Interviewer: The target is the protein YhgF from Bacillota.

Its sequence: MRPERDPRDELPAPLLKKDVLQLEDLKSGMELQGTVRNVVDFGAFVDIGVKQDGLVHISKLTKRFVKHPLDIVSVGDIVTVWVDSVDKQKGRVSLTMLPPGE

The starting nanobody: QVQLQESGGGLVQAGGSLRLSCAASGNISGIDYMGWYRQAPGKEREFVAGIYEGTGTYADSVKGRFTISRDNAKNTVYLQMNSLKPEDTAVYYCAAQYWNSPYKYWGQGTQVTVSS

Structure prediction before any mutation:
């Protein structure tokens, strides 16, 4: 927990709340806003307010074919994501940018 | 710190098949992504196929003809290339990326030449 976090930043309100999300708080289907921190050939890593960034796999960025994740997102983008799954053993989160039911 | 060794390139007639292999050694723990890229003379290196957790993705130009697979026990990724065309002629490079790392590690490349 980092209690000195400054809430004045321009981040979306859910990400700036004093409640620090923990990995165990995440459930499949949960809607979050996050900041893209890293874009690699297999997807985008998104800071959703937990210790580990979550991965949006390239197939989960949009329903169309994507040549490269940078065609859809850039570092610093604020994106809406849903929790796809949580691997508590590895401390990893899989995310999707595809709305539920799509 | 990971080393990648490609093999399986060569000369093949149009319509033929080749299977490329890329063996990873050294620091292989935590390699989550491996992919194939190619570079024809005078062109930029382009994505061909990649694999993450058993899910393959493909460039449009090879979809339906190429298949990527990975043998985790051997730390080896394969590219099965079917219905080869002269425009597939290129040096094929294997690449690897670690979780949440923007850095790609490259192999030395293997030449594929498709004659008409």
């Amino acid at each position: 927990m980092r209690p000195e976090r400054d809430p004045r930043d321009e981040l979306p309100a859910p990400l700036l709340k004093k409640d620090v999300l923990q990995l165990e708080d995440l459930k499949s289907g949960m809607e979050l806003q996050g900041t893209v921190r890293n874009v690699v050939d297999f997807g985008a890593f998104v800071d959703i307010g937990v210790k580990q960034d979550g991965l949006v796999h390239i197939s989960k960025l949009t329903k169309r074919f994507v040549k490269h994740p940078l065609d859809i997102v850039s570092v610093g983008d604020i994106v809406t994501v849903w929790v796809d799954s949580v691997d508590k053993q590895k401390g990893r989160v899989s995310l999707t940018m595809l709305p539920p039911g799509e | 710190q990971v080393q990648l060794q490609e093999s399986g390139g060569g000369l093949v007639q149009a319509g033929g098949s080749l299977r490329l292999s890329c063996a990873a050694s050294g620091n292989i723990s935590g390699i989550d992504y491996m992919g194939w890229y190619r570079q024809a003379p005078g062109k930029e290196r382009e994505f061909v196929a990649g694999i993450y957790e058993g899910t393959g993705t493909y460039a449009d130009s090879v979809k339906g003809r190429f298949t990527i697979s990975r043998d985790n026990a051997k730390n080896t990724v394969y590219l099965q290339m079917n219905s080869l065309k002269p425009e597939d002629t290129a040096v094929y490079y294997c690449a690897a990326q670690y979780w949440n790392s923007p850095y790609k590690y490259w192999g030395q490349g293997t030449q594929v030449t498709v004659s008409s």

All structures and binding effects discussed here are computed, not measured.

Numbering sequentially along each chain, what does the binder substitution Tyr33→Glu do?

Designer: Tyr33, in CDR1, rests against the target's Asp41 and Phe42. Replacing it is predicted to be strongly deleterious, and no reliable binding pose emerges. Glutamate removes the aromatic ring and brings a negative charge toward Asp41, and both probably hurt.

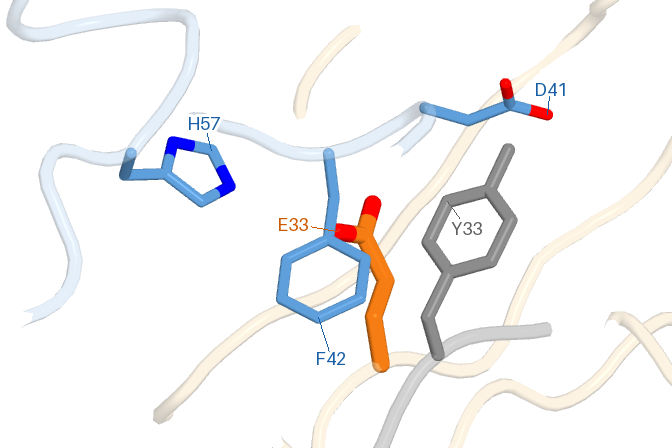
Tyr33→Glu, with the old side chain in gray, the new one in orange, and the target's Asp41, Phe42 and His57 in blue. In every panel, a dashed line is a polar contact in that particular model; the text counts only contacts that most of the models share.

Interviewer: What about Thr57→Ile/Lys104→Arg?

Designer: The binder's Thr57, in CDR2, grazes target His57 and Ile58, while Lys104, in CDR3, lies against target Asp41 and forms a salt bridge with it. The pair is predicted to be neutral. Isoleucine packs against target Phe42 and Ile58, and arginine keeps the bridge without the packing. A gain and a loss may cancel, or neither may matter much.

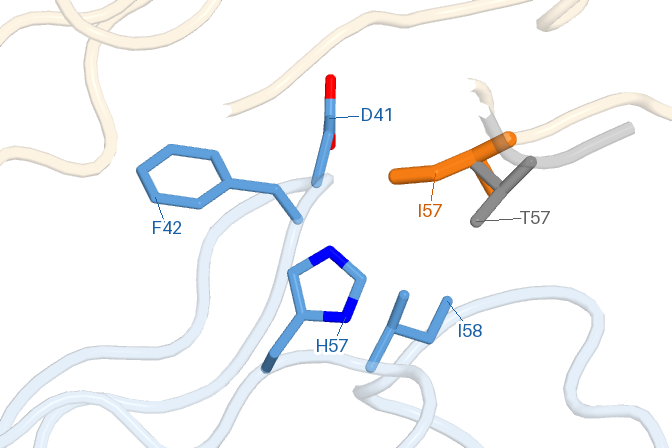
Thr57→Ile beside the target's Phe42, His57 and Ile58.

Interviewer: And Pro102→Thr?

Designer: This CDR3 proline sits against target Asn38. Computed binding stays about level. Threonine only brushes target Asn38, Val39 and Val40, while the binder's Gln97 gains contact with target Phe42. The proline ring appears dispensable.

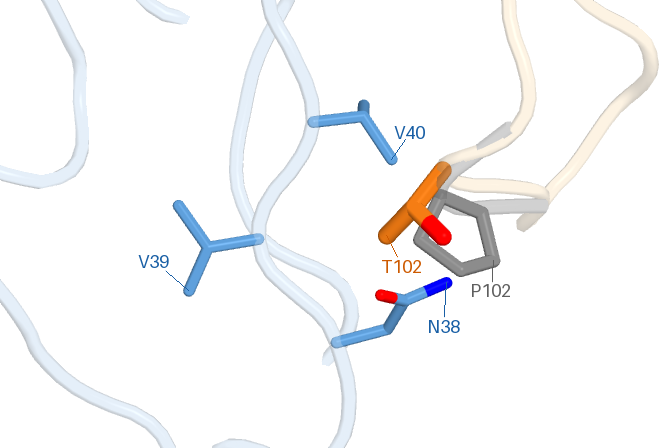
Pro102→Thr near the target's Asn38, Val39 and Val40.

Interviewer: How does Tyr33→Met/Tyr98→Met/Trp99→Tyr fare?

Designer: Besides Tyr33, this changes two CDR3 residues: Tyr98, which skims target Phe42, and Trp99, which covers target Phe45, Leu55 and Arg92. The variant comes out behind in the prediction. Met33 meets target Val40, Phe42 and Phe45 but leaves Asp41, Met98 has no lasting contact, and Tyr99 misses Leu55. The binder's Tyr52 also loses target His57. The smaller ring at 99 may cover the hydrophobic patch less well, though the effects are entangled.

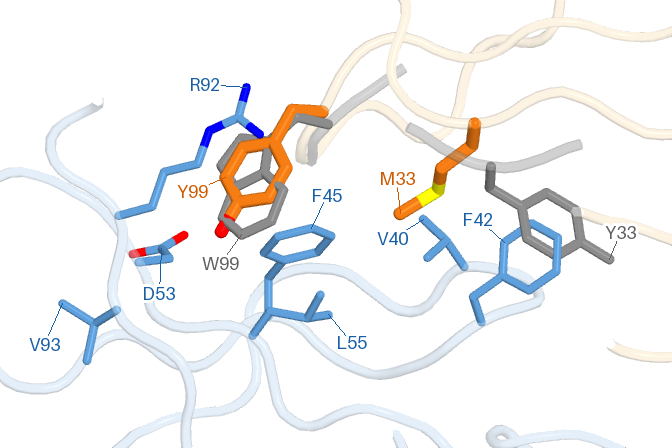
Trp99→Tyr and Tyr33→Met among the target's Val40, Phe42, Phe45, Leu55 and Arg92.

Interviewer: What happens with Asp32→Trp/Tyr52→Phe/Asn100→Phe?

Designer: Asp32 in CDR1 forms a salt bridge with target Arg92, and Tyr52 in CDR2 lies against target Phe42, Leu55 and His57. Asn100 in CDR3 hydrogen-bonds to target Asn38 and Asp53 and touches Phe45. Computed binding goes down sharply, leaving no trustworthy pose. Trading polar groups for hydrophobic rings plausibly costs the bridge and the side-chain hydrogen bonds, but no single substitution can be blamed.

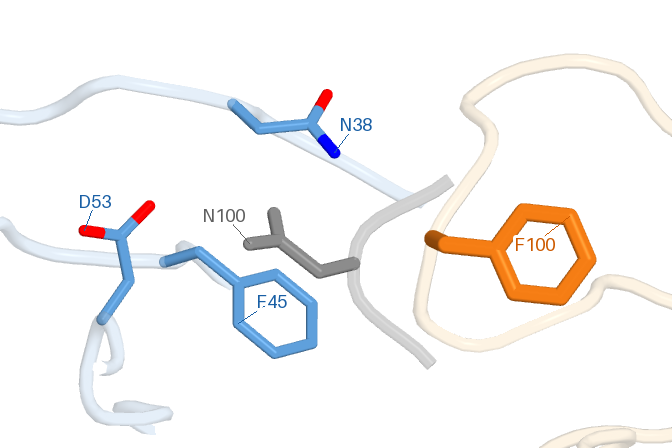
Asn100→Phe, overlaid on the earlier design's pose, with the target's Asn38, Phe45 and Asp53.

Interviewer: And Tyr58→Lys/Pro102→Ser?

Designer: The binder's Tyr58, in CDR2, only just reaches target Phe65, and Pro102 leans on target Asn38. This is predicted to be neutral. Lysine stays marginal at Phe65, serine grazes target Asn38 and Val40, and binder Gln97 again picks up target Phe42. Both positions seem peripheral enough to accept these polar residues.

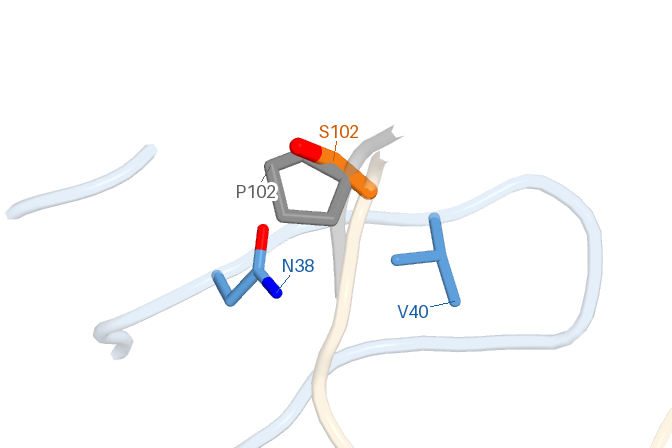
Pro102→Ser next to the target's Asn38 and Val40.

Interviewer: What does Trp99→Asp/Asn100→Ser/Pro102→Tyr do?

Designer: It rewrites the CDR3 stretch that contacts target Asn38, Phe45, Asp53, Leu55 and Arg92. The variant comes out far behind in the prediction, without a dependable pose. A small, charged aspartate is probably a poor replacement for tryptophan on a largely hydrophobic surface, although the other substitutions may contribute.

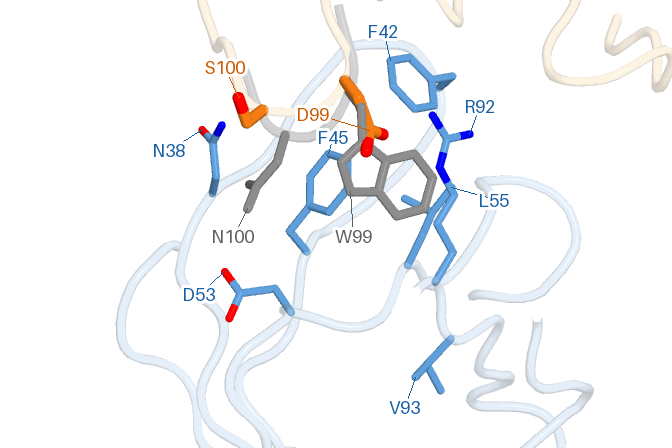
Trp99→Asp and Asn100→Ser with the target's Asn38, Phe45, Asp53, Leu55 and Arg92.

Interviewer: How about Tyr52→Val alone?

Designer: The tyrosine spans target Phe42, Leu55 and His57. With valine, computed binding goes down steeply, and of those contacts only Phe42 remains. Valine is hydrophobic but short, so this position appears to need the reach of a larger side chain.

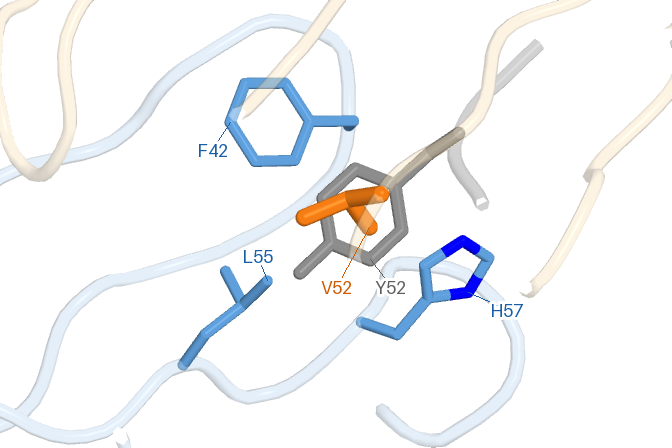
Tyr52→Val facing the target's Phe42, Leu55 and His57.

Interviewer: And the same exchange in CDR3, Tyr98→Val?

Designer: Tyr98 has only a glancing contact with target Phe42. The substitution is predicted to be neutral. Valine makes no persistent contact, and the binder's Thr55 now meets target His57. Unlike Tyr52, this ring apparently contributes little, so the cost of losing an aromatic depends on what it touches.

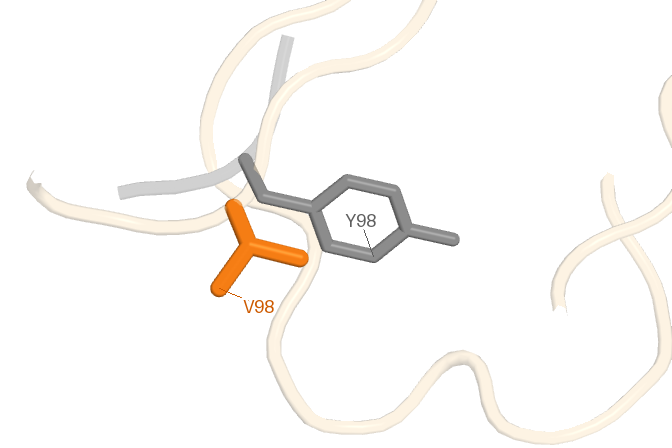
Tyr98→Val, with no target residue near enough to be drawn.

Interviewer: What of Tyr33→Met/Thr57→Leu?

Designer: Tyr33 contacts target Asp41 and Phe42, and Thr57 skims target His57 and Ile58. Computed binding goes down. Methionine keeps only Phe42, leucine settles against Ile58, and the binder's framework residue Asp60 loses target Phe65. Both variants containing Met33 fall behind, which casts suspicion on it without isolating it.

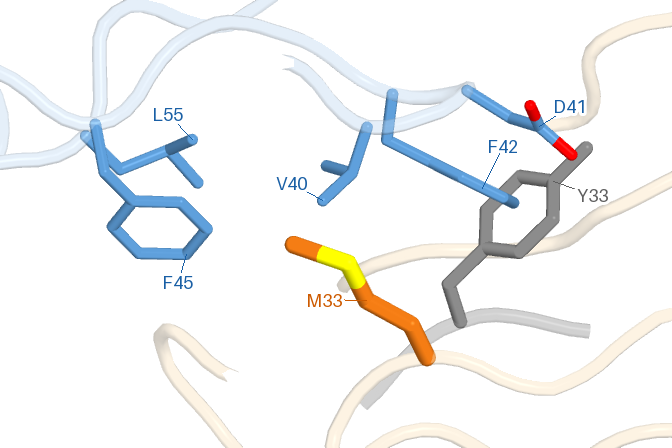
Tyr33→Met among the target's Val40, Asp41, Phe42, Phe45 and Leu55.

Interviewer: And Tyr33→Phe/Tyr58→Val?

Designer: This alters the tyrosine on target Asp41 and Phe42 and the one at the edge of target Phe65. The pair is predicted to be deleterious. Phe33 holds Phe42 but not Asp41, and Val58 makes no stable contact. From this variant alone, either could be responsible.

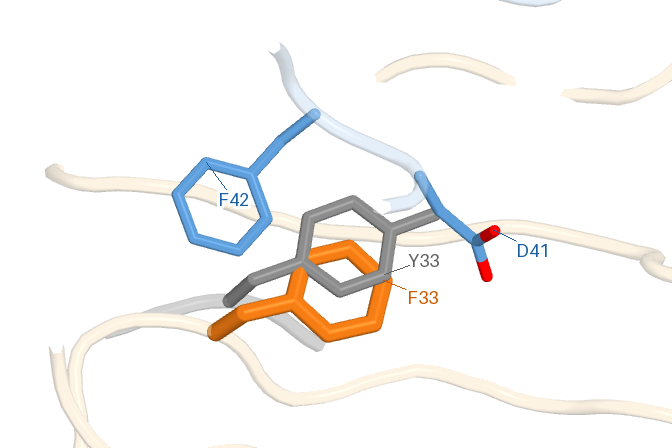
Tyr33→Phe beside the target's Asp41 and Phe42.

Interviewer: How does Tyr33→Lys do?

Designer: It puts a positive charge where the ring meets target Asp41 and Phe42. Computed binding goes down drastically, and no convincing pose is found. Lysine could in principle pair with Asp41, but both charges fare badly here, suggesting that charge cannot replace aromatic packing.

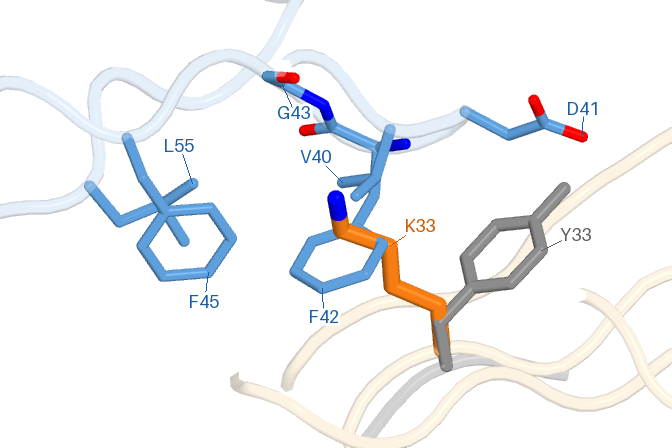
Tyr33→Lys, overlaid on the earlier design's pose, with target residues including Asp41, Phe42 and Phe45.

Interviewer: What about Tyr33→Phe by itself?

Designer: That removes just the hydroxyl from the side chain touching target Asp41 and Phe42. It comes out behind in the prediction. The ring stays on Phe42, which binder Gln97 now also touches, but its Asp41 contact is gone. The hydroxyl probably helps tyrosine fit against that polar residue, and its loss could account for the result of Tyr33→Phe/Tyr58→Val.

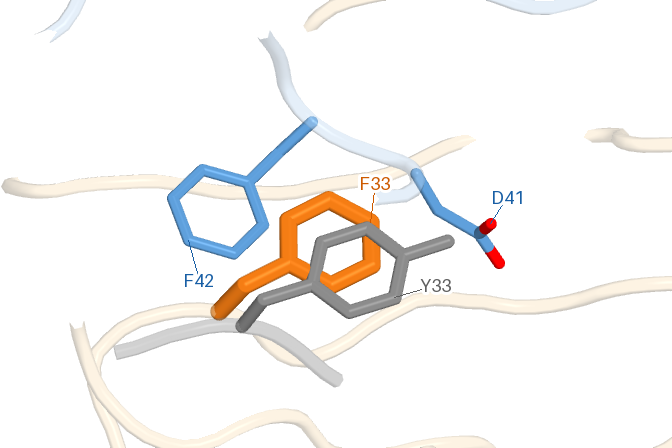
The single substitution Tyr33→Phe with the target's Asp41 and Phe42.

Interviewer: And Asp32→Lys/Tyr33→His?

Designer: Asp32 pairs with target Arg92, while Tyr33 lies on target Asp41 and Phe42. The variant is predicted to be strongly deleterious and yields no reliable pose. Lysine may repel Arg92, and histidine offers a smaller, more polar ring. Their shares cannot be separated.

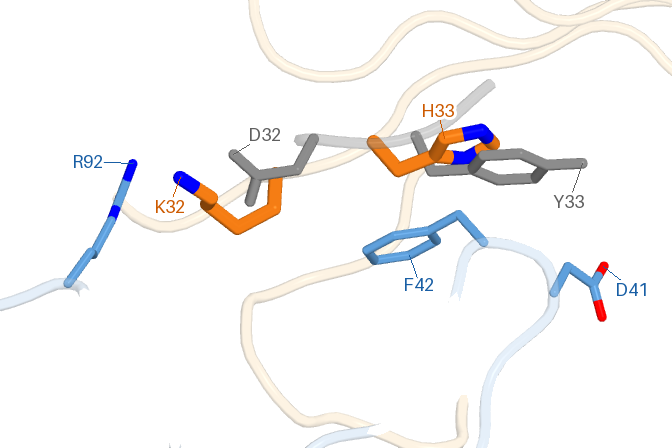
Asp32→Lys and Tyr33→His near the target's Asp41, Phe42 and Arg92.

Interviewer: What happens with Ser101→Val/Pro102→Thr?

Designer: In CDR3, Ser101 brushes target Asn38 and Val40, and Pro102 rests on Asn38. Computed binding goes up, and this variant replaces the starting design as the incumbent. Both new residues touch that strand only lightly, so the contacts do not explain the gain. Since Pro102→Thr alone is neutral, Val101 seems to matter, by itself or together with Thr102. Its branched side chain might steady the loop.

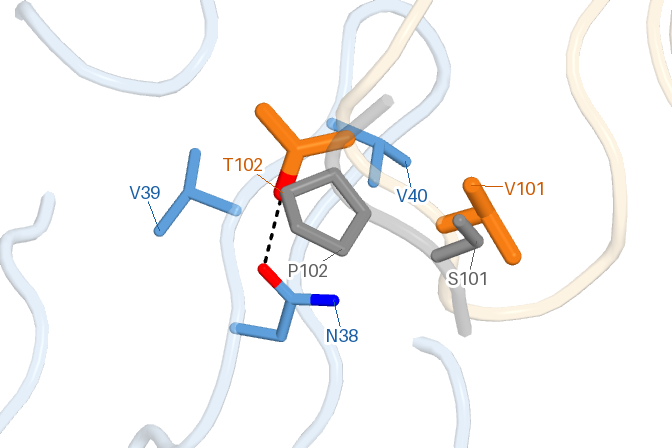
Ser101→Val and Pro102→Thr along the target's Asn38, Val39 and Val40.

Interviewer: On that background, what does Lys104→Arg do?

Designer: Lys104 both packs against target Asp41 and pairs with its charge. The substitution is predicted to be beneficial and joins the incumbent. Arginine keeps both interactions, and its flat guanidinium group may engage the carboxylate better. In the neutral Thr57→Ile/Lys104→Arg variant it lacks the packing, so its benefit may depend on the neighbouring loop residues, or Ile57 may mask it.

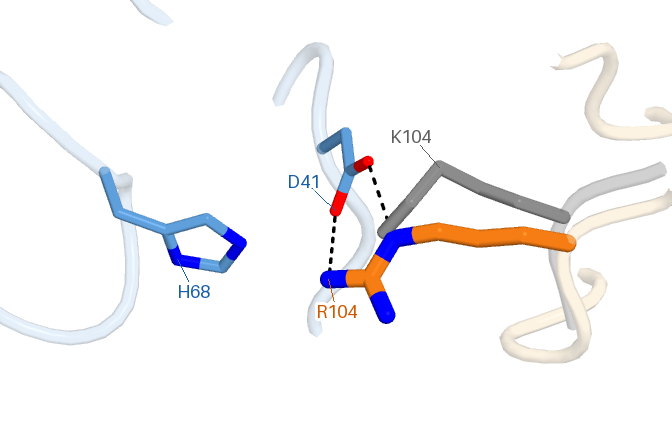
Lys104→Arg with the target's Asp41 and His68.

Interviewer: How about Tyr58→Arg/Ala59→Ser/Tyr98→Arg?

Designer: Tyr58 and Ala59, in CDR2, graze target Phe65, and Tyr98 grazes target Phe42. The variant comes out ahead in the prediction and becomes the incumbent. The new residues remain just as marginal, while binder Lys63 loses its packing against Phe65 and binder Thr102 loses a hydrogen bond to target Asn38. The contacts offer no explanation, and no one substitution can take the credit.

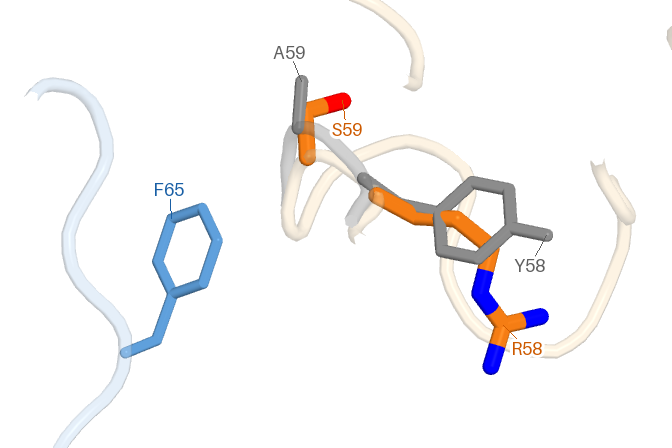
Tyr58→Arg and Ala59→Ser near the target's Phe65.

Interviewer: And Tyr33→Glu/Tyr52→Glu/Arg98→Ala?

Designer: The two tyrosines together cover target Asp41, Phe42, Leu55 and His57, while Arg98 scarcely reaches Phe42. Computed binding goes down heavily, with no credible pose, so the incumbent stays. Carboxylates probably suit neither the hydrophobic residues nor Asp41, in line with Tyr33→Glu alone.

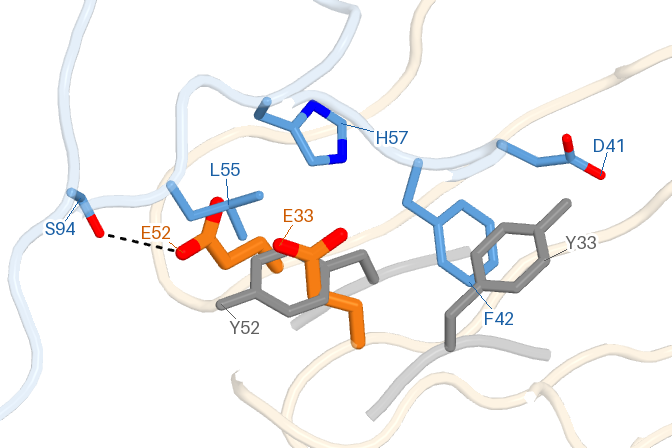
Tyr33→Glu and Tyr52→Glu facing the target's Asp41, Phe42, Leu55 and His57.

Interviewer: What does Val101→Ser/Thr102→Tyr/Arg104→Lys do?

Designer: Val101 and Thr102 skim the target strand from Asn38 to Val40, and Arg104 packs and pairs with target Asp41. This is predicted to be strongly deleterious. Ser101 and Tyr102 touch only lightly, and Lys104 keeps just the salt bridge. Binder Gln97 gains target Phe42 but loses its packing on Asp41 and its hydrogen bond to that residue's backbone. A looser hold on Asp41 is a plausible cause, whether from the two reversions, the bulky tyrosine or both.

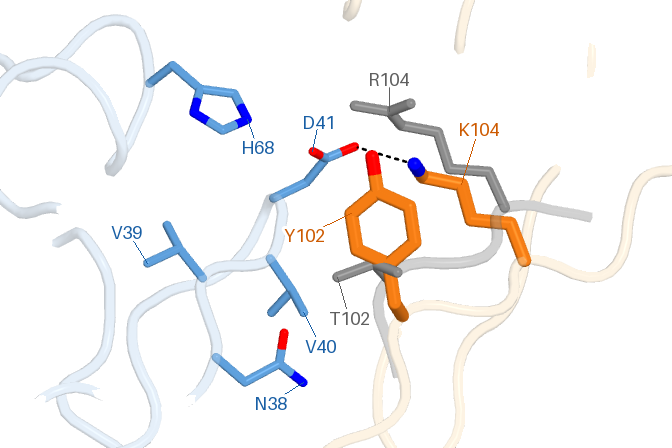
Thr102→Tyr and Arg104→Lys with the target's Asn38, Val39, Val40, Asp41 and His68.

Interviewer: Which design is best overall?

Designer: The incumbent carrying Tyr58→Arg/Ala59→Ser/Tyr98→Arg/Ser101→Val/Pro102→Thr/Lys104→Arg. It comes out far ahead of the start in the prediction, with a confidently modelled interface.

Its sequence: QVQLQESGGGLVQAGGSLRLSCAASGNISGIDYMGWYRQAPGKEREFVAGIYEGTGTRSDSVKGRFTISRDNAKNTVYLQMNSLKPEDTAVYYCAAQRWNVTYRYWGQGTQVTVSS

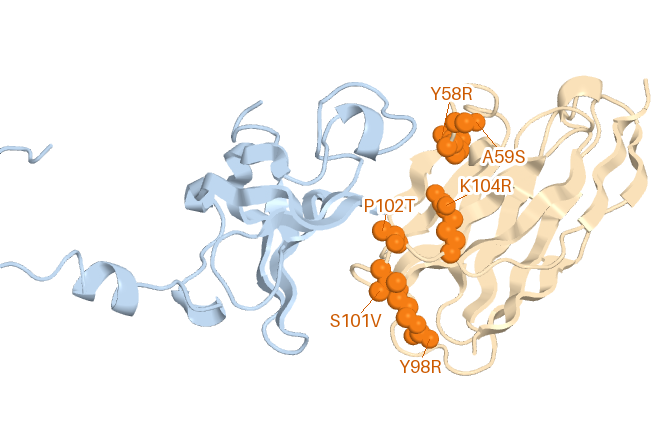
The whole final complex, with the target in pale blue, the binder in pale orange and the side chains that differ from the start as orange spheres.

Interviewer: So what does this target want from a binder?

Designer: The predictions favor large aromatics over the target's Phe42, Phe45 and Leu55. The evidence is clearest for tyrosine at binder position 33, where even phenylalanine falls short, and at 52, where valine lacks the reach. Tryptophan at 99 also looks important, though it is only changed in combinations.

Around that core, they favor complementary polar partners. Target Asp41 takes hydrogen bonds from the binder's framework Tyr37 and from Gln97, plus a salt bridge from position 104, preferably arginine alongside Val101 and Thr102. Binder Asp32 pairs with target Arg92, and binder Asn100 hydrogen-bonds to target Asn38.

Binder positions 57, 58, 59 and 98 appear to leave room for variation. What the predictions disfavor is charge or shorter side chains in the aromatic core, and combinations that strip away the polar partners of the target's Asn38, Asp41 and Arg92.